Biochemist: The target is a PIK-related kinase FAT domain-containing protein from Hortaea werneckii, possibly just one domain of it, and the binder is a 70-residue minibinder.

Target: MTNPTSEEQRIAVCKTSLNQINLMLRGSPESWRNYIPLGRSIIAHIDATTLMQQPERTTEQAWMIAGLQRLAFADQDNSSVNDIATWCTSKWQAIYQREPTNVAAMRGIGQSWLSRAAPSLARINQSYSNISTNSRTAPPIASSEDENLTVAQLTDAERRVGLADYVEARGYLQAASEYWERAVAAAPAQRVLSGDLLVTVMYRKTHEQCKSNIY

Starting design: MISYSDLLDLIVLGMTPRQLRRFREQQRAIREVFRDDSPEEVRFFEVLVALHLNWDFTLEEGRAAARRRR

Predicted starting complex, target first:
Amino acid sequence: MTNPTSEEQRIAVCKTSLNQINLMLRGSPESWRNYIPLGRSIIAHIDATTLMQQPERTTEQAWMIAGLQRLAFADQDNSSVNDIATWCTSKWQAIYQREPTNVAAMRGIGQSWLSRAAPSLARINQSYSNISTNSRTAPPIASSEDENLTVAQLTDAERRVGLADYVEARGYLQAASEYWERAVAAAPAQRVLSGDLLVTVMYRKTHEQCKSNIY
Amino acid sequence: MISYSDLLDLIVLGMTPRQLRRFREQQRAIREVFRDDSPEEVRFFEVLVALHLNWDFTLEEGRAAARRRR
Repeated sequence: MTNPTSEEQRIAVCKTSLNQINLMLRGSPESWRNYIPLGRSIIAHIDATTLMQQPERTTEQAWMIAGLQRLAFADQDNSSVNDIATWCTSKWQAIYQREPTNVAAMRGIGQSWLSRAAPSLARINQSYSNISTNSRTAPPIASSEDENLTVAQLTDAERRVGLADYVEARGYLQAASEYWERAVAAAPAQRVLSGDLLVTVMYRKTHEQCKSNIY
Repeated sequence: MISYSDLLDLIVLGMTPRQLRRFREQQRAIREVFRDDSPEEVRFFEVLVALHLNWDFTLEEGRAAARRRR
């Protein structure tokens, strides 16, 4: 019976700590690595409470998962903190299973797919820059025309890796867009009107009107 | 109505230099990945990535920033 007060104090400390992470991500996001131990501590303390099992507190759950997810994907060089990201996805999926039209959960799952696409996109961009040599500044055409089969063979493995990244990026972005579209469809019914969702809803209606007017 | 291109301009306006560099890199890759898709679909994917990078974006703040730049 004395545990409910202690549990709420633990939750309050976790919320305060997470707010510090949110402040860092807004003001000095290059410091994200220093906050990973704090993020893991928040997860451990939240998991020691019943907060994530209380369906009446879904808004608090969503706020906490979203902040930890932003931390997990703070590395702009496209690596994720896998344990934090996996925890977040698991909790978003639990909310989504309980409330299949929950906008925050659908956005959270969509953001997970967007973050997974970032490494593939980075590799494609780097590979495109390396492979897309300016043909107008390439070595003299006569020296490269007939007997560059060895160079082509050596770059074939690089093309196959680039193709895998291409397929991966396309799949992840398409998955993200599916969840985003589900979130947009559900947002008016739940009266969750954020600026990014509202703008997307307005564009979506205009886009559908344009499609219906196609001859 | 606001086009994806106009929306993208508003989102990009609020980006830090680091966010913008990352966005341009990913935008280039998106255009390569989806080069056979419609231009509108390509812009939609660009908007999604831009919103992911500038996760704080709201239309209200974007329009306010645009007014200050005039």

What is the site like?

Structural biologist: It is mostly helical, with hydrophobic residues such as Leu114, Leu121, Leu173 and Trp180 among charged ones such as Arg26, Arg70 and Arg170. Every structure and outcome here comes from comparing computed predictions, and none is measured.

Biochemist: Could you say whether V33I is predicted to favor binding?

Structural biologist: No, it is predicted to be highly unfavorable. Val33, in binder helix 2, rests against the target's Tyr166 and Arg170 and makes backbone hydrogen bonds there. Isoleucine leaves no reliable pose, suggesting little room for a larger side chain.

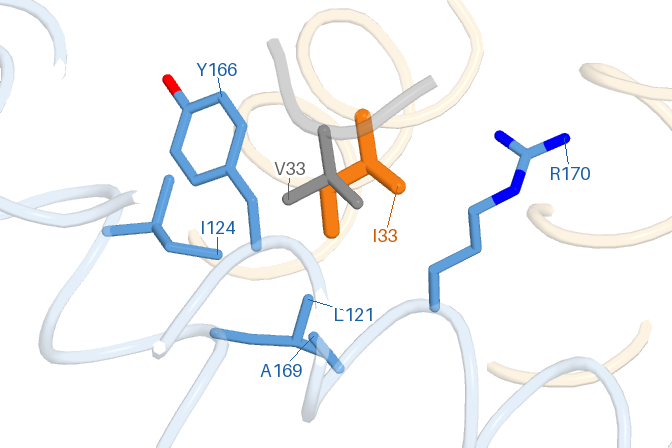
V33I near target Tyr166 and Arg170, with the old side chain gray, the new one orange and target residues blue. Each close-up shows one of several predicted models, with close polar atoms joined by dashes; the description keeps to bonds found in a majority of the models.

Biochemist: Do L48R and D56L compromise recognition?

Structural biologist: Yes, predicted recognition suffers badly, and the binder cannot be placed with confidence. Its helix 3 Leu48 ordinarily meets target Leu114, Ser177 and Trp180, while its loop residue Asp56 forms a salt bridge with target Arg26. Burying a charge or losing that bridge could be responsible.

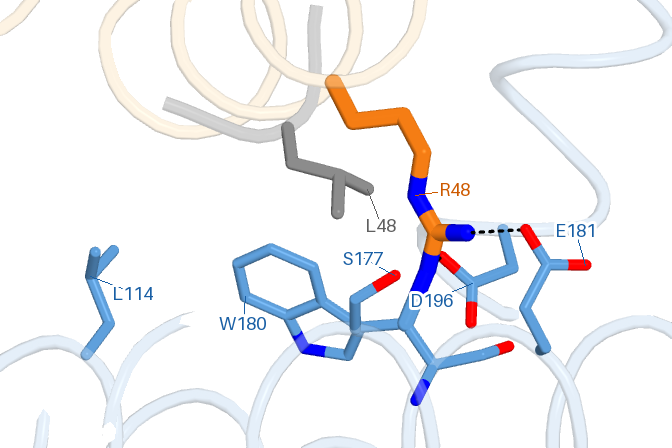
L48R beside target Leu114, Ser177 and Trp180.

Biochemist: How do R18A and A29L alter recognition?

Structural biologist: Predicted recognition worsens, with no dependable pose. In binder helix 2, Arg18 touches target Gln76, and Ala29 nestles against target Leu121 and Ile124. Leucine may crowd that spot, but neither edit is isolated.

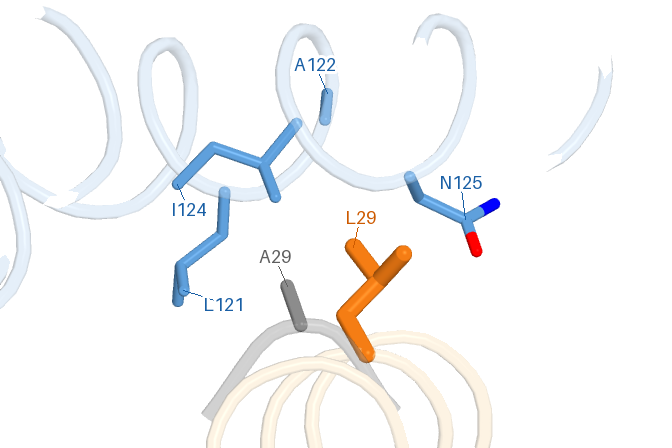
A29L beside target Leu121 and Ile124.

Biochemist: Do D6E and F45Y improve predicted binding?

Structural biologist: Yes, it improves, and this candidate becomes the working design. Binder position 6, in helix 1, has no lasting contact either way. In helix 3, Tyr45 keeps phenylalanine's contact with target Leu173 and adds Ser177. A ring with a hydroxyl plausibly suits that partly polar surface, though either edit could contribute.

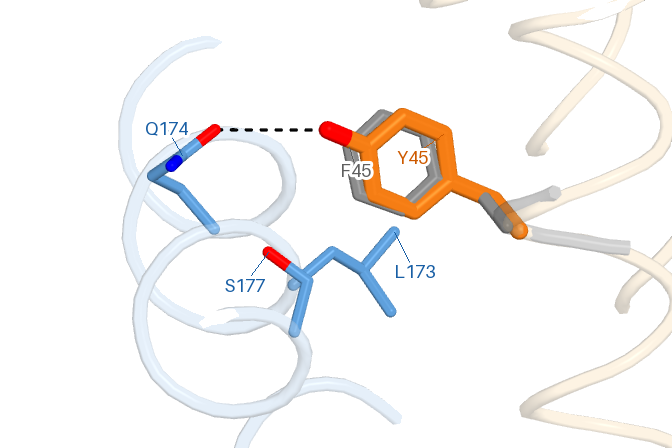
F45Y beside target Leu173, Gln174 and Ser177.

Biochemist: True or false: W55P would boost predicted affinity.

Structural biologist: True, predicted affinity rises, and the edit is kept. The binder's loop residue Trp55 lies against target Arg26 and Arg70, whereas proline only grazes Arg70. The binder repositions, forming salt bridges from its Arg22 to target Asp77 and its Asp56 to target Arg70. A stiffer loop may encourage that arrangement.

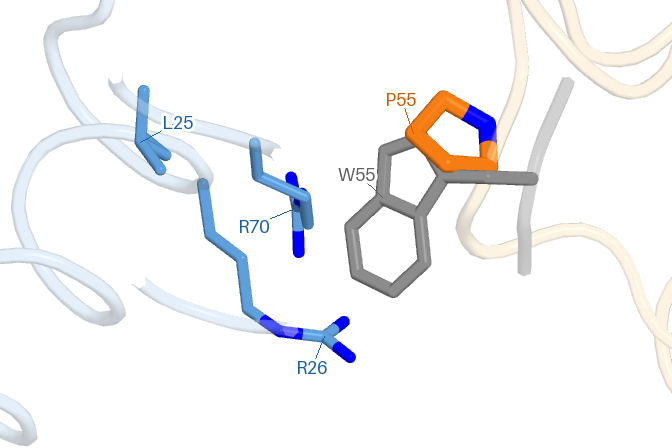
W55P beside target Arg26 and Arg70.

Biochemist: With E25Q, would the modeled complex be more or less stable?

Structural biologist: About equally stable in the prediction, so the working design stands. Either side chain at this helix 2 position only brushes target Asn125, so its charge seems to matter little.

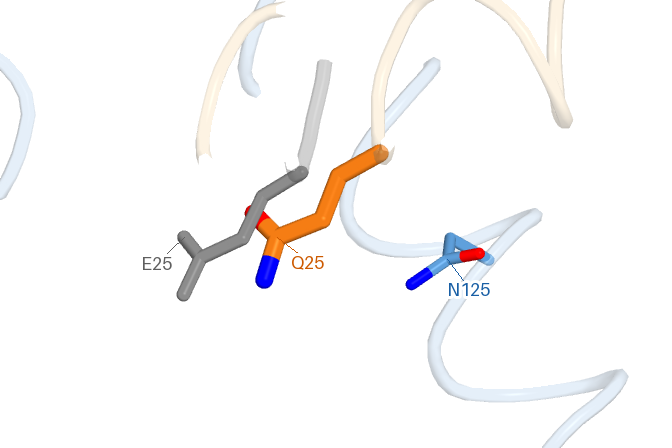
E25Q beside target Asn125.

Biochemist: Are F34H and L59F expected to favor binding?

Structural biologist: No, they are predicted to be very unfavorable. Binder Phe34, in helix 2, covers target Arg170 and Leu173; histidine hydrogen-bonds to Arg170 but gives up Leu173. In helix 4, Phe59 reaches target Val199 and Met202 where leucine has no steady contact. Lost hydrophobic packing, plus the broken bridge from binder Arg22, may outweigh those gains.

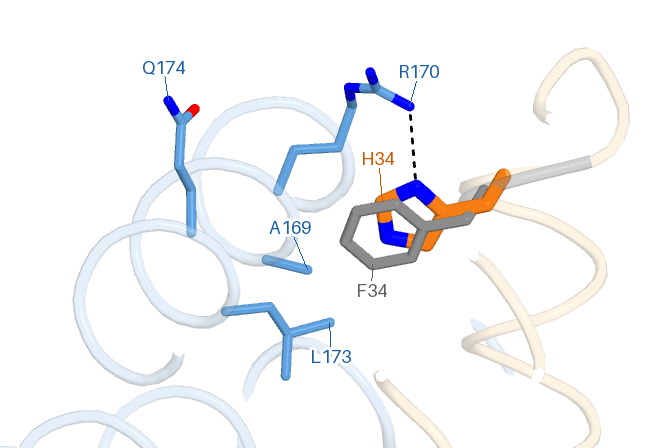
F34H beside target Arg170 and Leu173.

Biochemist: Does E25Q with E60R compromise recognition?

Structural biologist: Yes, predicted recognition declines. Binder Gln25 still skims target Asn125, and position 60, in helix 4, makes no consistent contact before or after. Binder Glu32 loses its hydrogen bond to target Tyr128, while binder His52 gains one to Ser115. Since E25Q alone is neutral, E60R is the likelier cause, perhaps indirectly.

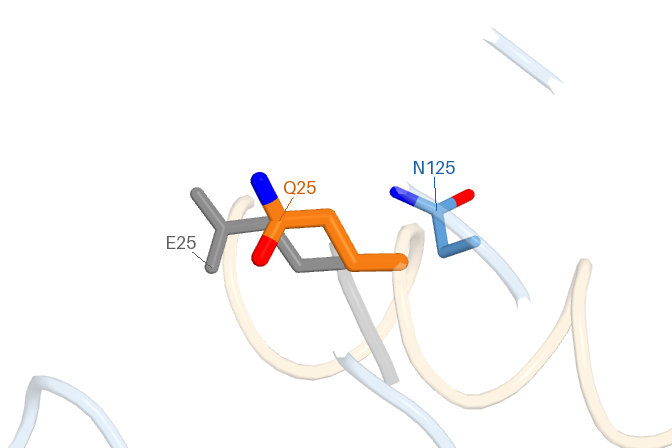
E25Q with the target's Asn125.

Biochemist: How do R22N and I30F change recognition?

Structural biologist: Predicted recognition worsens sharply, and no credible pose emerges. In binder helix 2, Arg22 pairs with target Asp77, and Ile30 fits against target Leu121 and Leu173. Asparagine removes the charge and phenylalanine may be too bulky; either could matter.

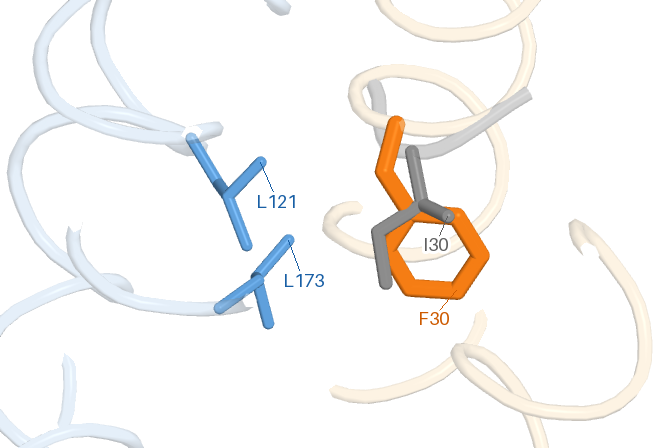
I30F beside target Leu121 and Leu173.

Biochemist: Does R35E improve predicted binding?

Structural biologist: No, predicted binding becomes much worse. This binder loop position has no persistent contact with either residue, so local contacts do not explain it. The pose moves, however, and binder Arg18 and Arg22 lose their salt bridges to target Asp77. The charge reversal may act at a distance.

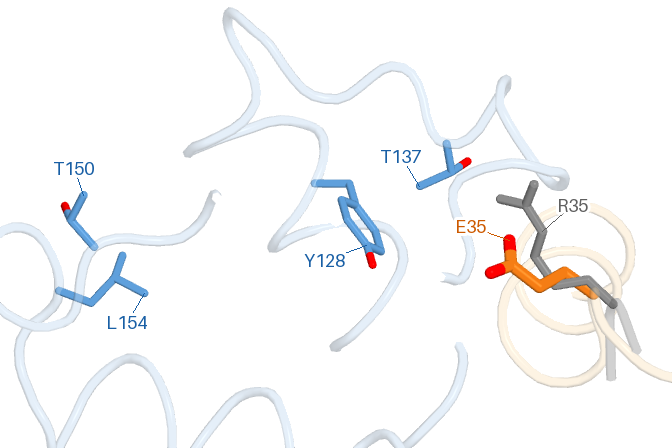
R35E with target Tyr128, Thr137, Thr150 and Leu154.

Biochemist: True or false: R28K with L51I would raise computed affinity.

Structural biologist: False; computed affinity falls steeply. Binder Arg28, in helix 2, hydrogen-bonds to target Asn125, which lysine hardly reaches. Position 51, in helix 3, lacks steady contact in both versions. The binder shifts and loses its Arg22 salt bridge. Arginine's longer reach may matter, but the edits cannot be separated.

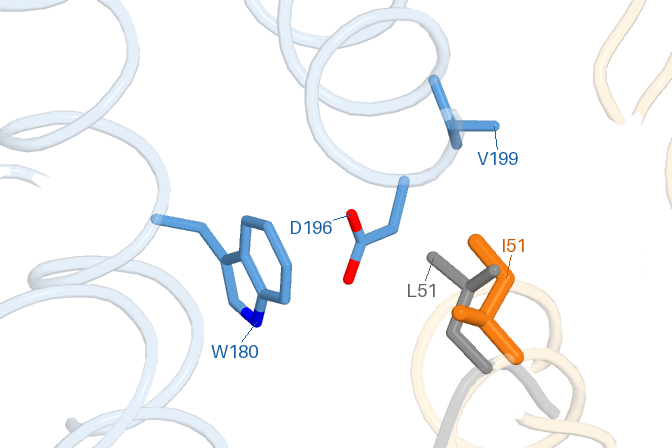
L51I with target Trp180, Asp196 and Val199.

Biochemist: Would E41I and D56L make the modeled complex more or less stable?

Structural biologist: Far less stable, as predicted here. Binder position 41, in helix 3, has no regular partner either way. Leu56 touches target Leu25 and Arg26 but cannot replace aspartate's salt bridge to Arg70, and the binder's Arg22 bridge also goes. Lost charge pairing is a plausible reason.

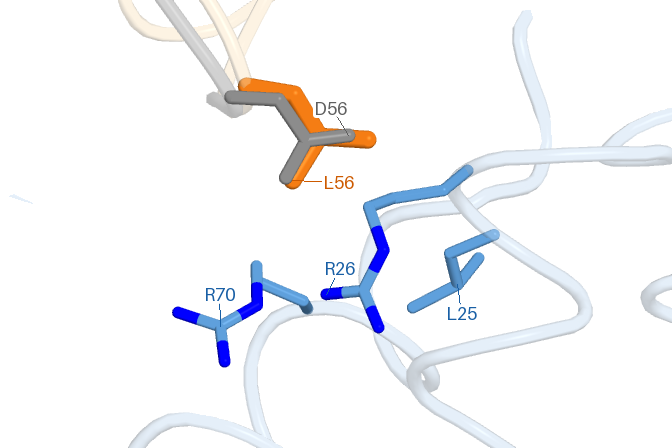
D56L beside target Leu25, Arg26 and Arg70.

Biochemist: Could you say whether F44E and D56R favor predicted binding?

Structural biologist: No, the prediction is strongly unfavorable. Binder Phe44, in helix 3, lies on target Ser177 and Glu181; glutamate hydrogen-bonds to Ser177 but brings a like charge near Glu181. Binder Arg56 trades the bridge to target Arg70 for a hydrogen bond to Arg26's backbone. Both charges look poorly matched.

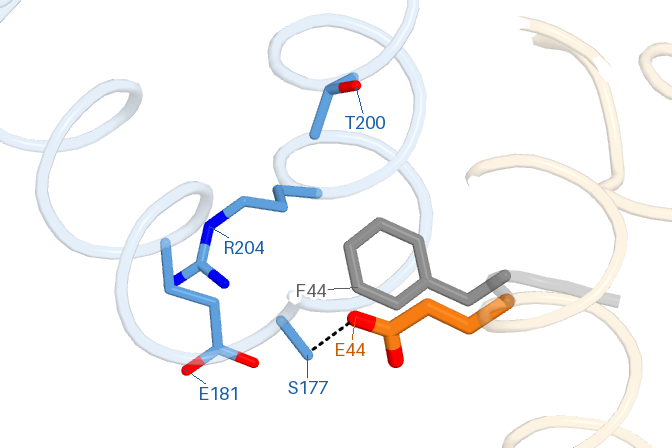
F44E beside target Ser177 and Glu181.

Biochemist: Does H52F compromise recognition?

Structural biologist: Yes, predicted recognition is poorer. Binder His52, in helix 3, contacts target Phe73 and Leu114. Phenylalanine adds Gln76 and Ser115, but binder Arg18, Ile30 and Tyr45 lose contacts elsewhere. The larger ring may fit locally at their expense.

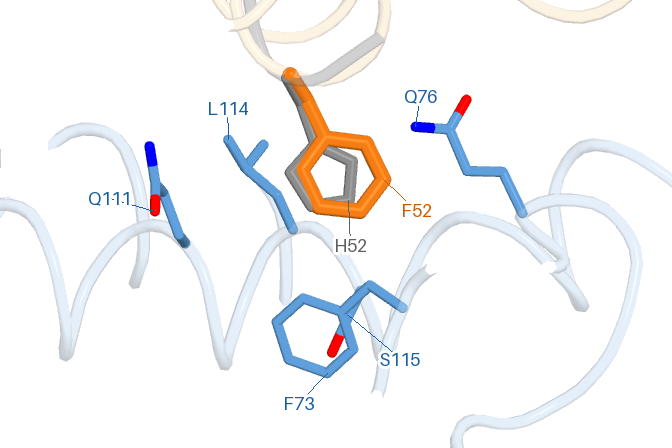
H52F beside target Phe73, Gln76, Leu114 and Ser115.

Biochemist: How do V33L and L48R affect recognition?

Structural biologist: Predicted recognition deteriorates greatly, leaving the pose uncertain. Binder Val33 sits against target Ile124, Tyr166 and Arg170, and binder Leu48 against Leu114, Ser177 and Trp180. Crowding at the first position and buried charge at the second would both fit earlier candidates.

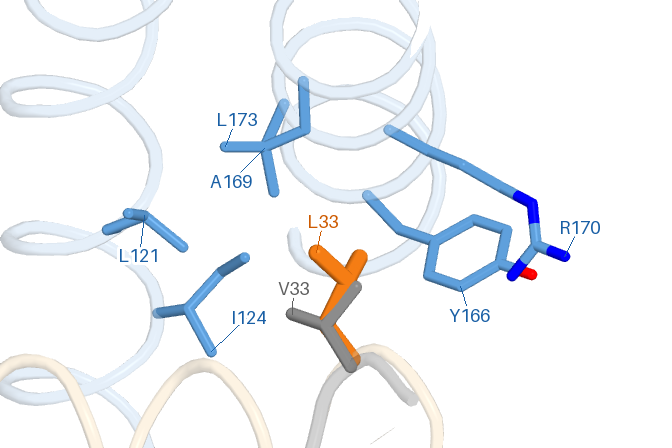
V33L beside target Ile124, Tyr166 and Arg170.

Biochemist: Do R18K and E32L improve predicted binding?

Structural biologist: Yes, predicted binding improves, and both helix 2 edits join the working design. Binder Lys18 gives up arginine's salt bridge to target Asp77. Binder Leu32 loses glutamate's hydrogen bond to target Tyr128 but lies against both Tyr128 and Tyr166. Hydrophobic contact with those rings may explain the gain, though neither edit appears alone.

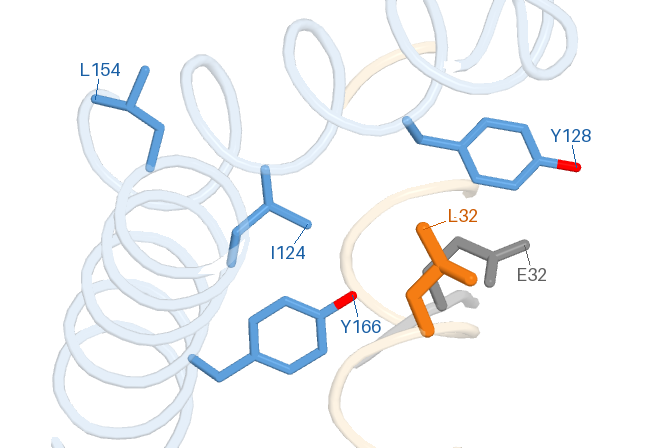
E32L beside target Tyr128 and Tyr166.

Biochemist: True or false: L7F with Y45T would boost expected affinity.

Structural biologist: False; expected affinity drops a long way. In binder helix 1, Phe7 extends leucine's contact with target Val199 to Met202 and Tyr203. But binder Thr45 abandons tyrosine's patch on target Leu173, Gln174 and Ser177, merely grazing Tyr203. The pose changes and helix 2 sheds contacts, possibly because the tyrosine helps anchor it.

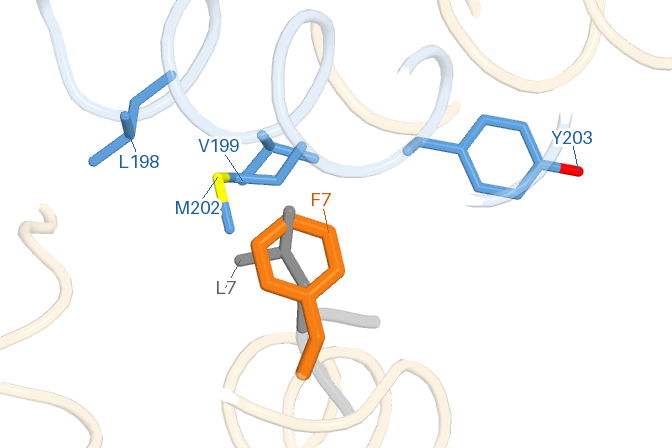
L7F near target Val199, Met202 and Tyr203, with the old binder laid onto the new pose.

Biochemist: Which candidate ranks highest overall?

Structural biologist: The one carrying D6E, R18K, E32L, F45Y and W55P. It ranks far above the start, with a confidently predicted interface.

Final design: MISYSELLDLIVLGMTPKQLRRFREQQRAIRLVFRDDSPEEVRFYEVLVALHLNPDFTLEEGRAAARRRR

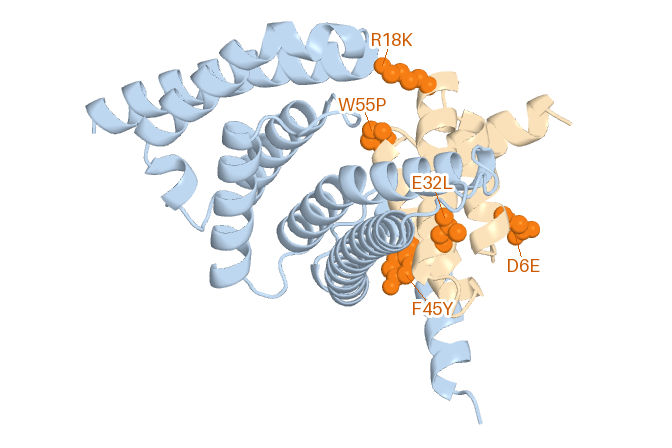
The whole final complex, with the target pale blue, the binder pale orange and side chains that differ from the start as orange spheres.

Biochemist: What does this target want from a binder?

Structural biologist: The predictions favor a hydrophobic face on binder helices 2 and 3. On helix 2, that means compact Ala29, Ile30 and Val33 against the target surface running from Leu121 to Arg170, leucine at 32 beside the target's tyrosines, and Phe34 over target Leu173. On helix 3, it means aromatic Phe44 and Tyr45 with aliphatic Leu48 around target Leu173, Ser177 and Trp180, and histidine at 52.

Around that face, they favor proline at binder position 55, Asp37 and Asp56 paired with target Arg170 and Arg70 respectively, and Arg28 reaching target Asn125. They disfavor enlarging binder Val33 or reversing the charge of Arg35. Less certainly, since the evidence comes from paired edits, they also disfavor charges at binder positions 44 and 48, a small residue at 45, and losing Asp56.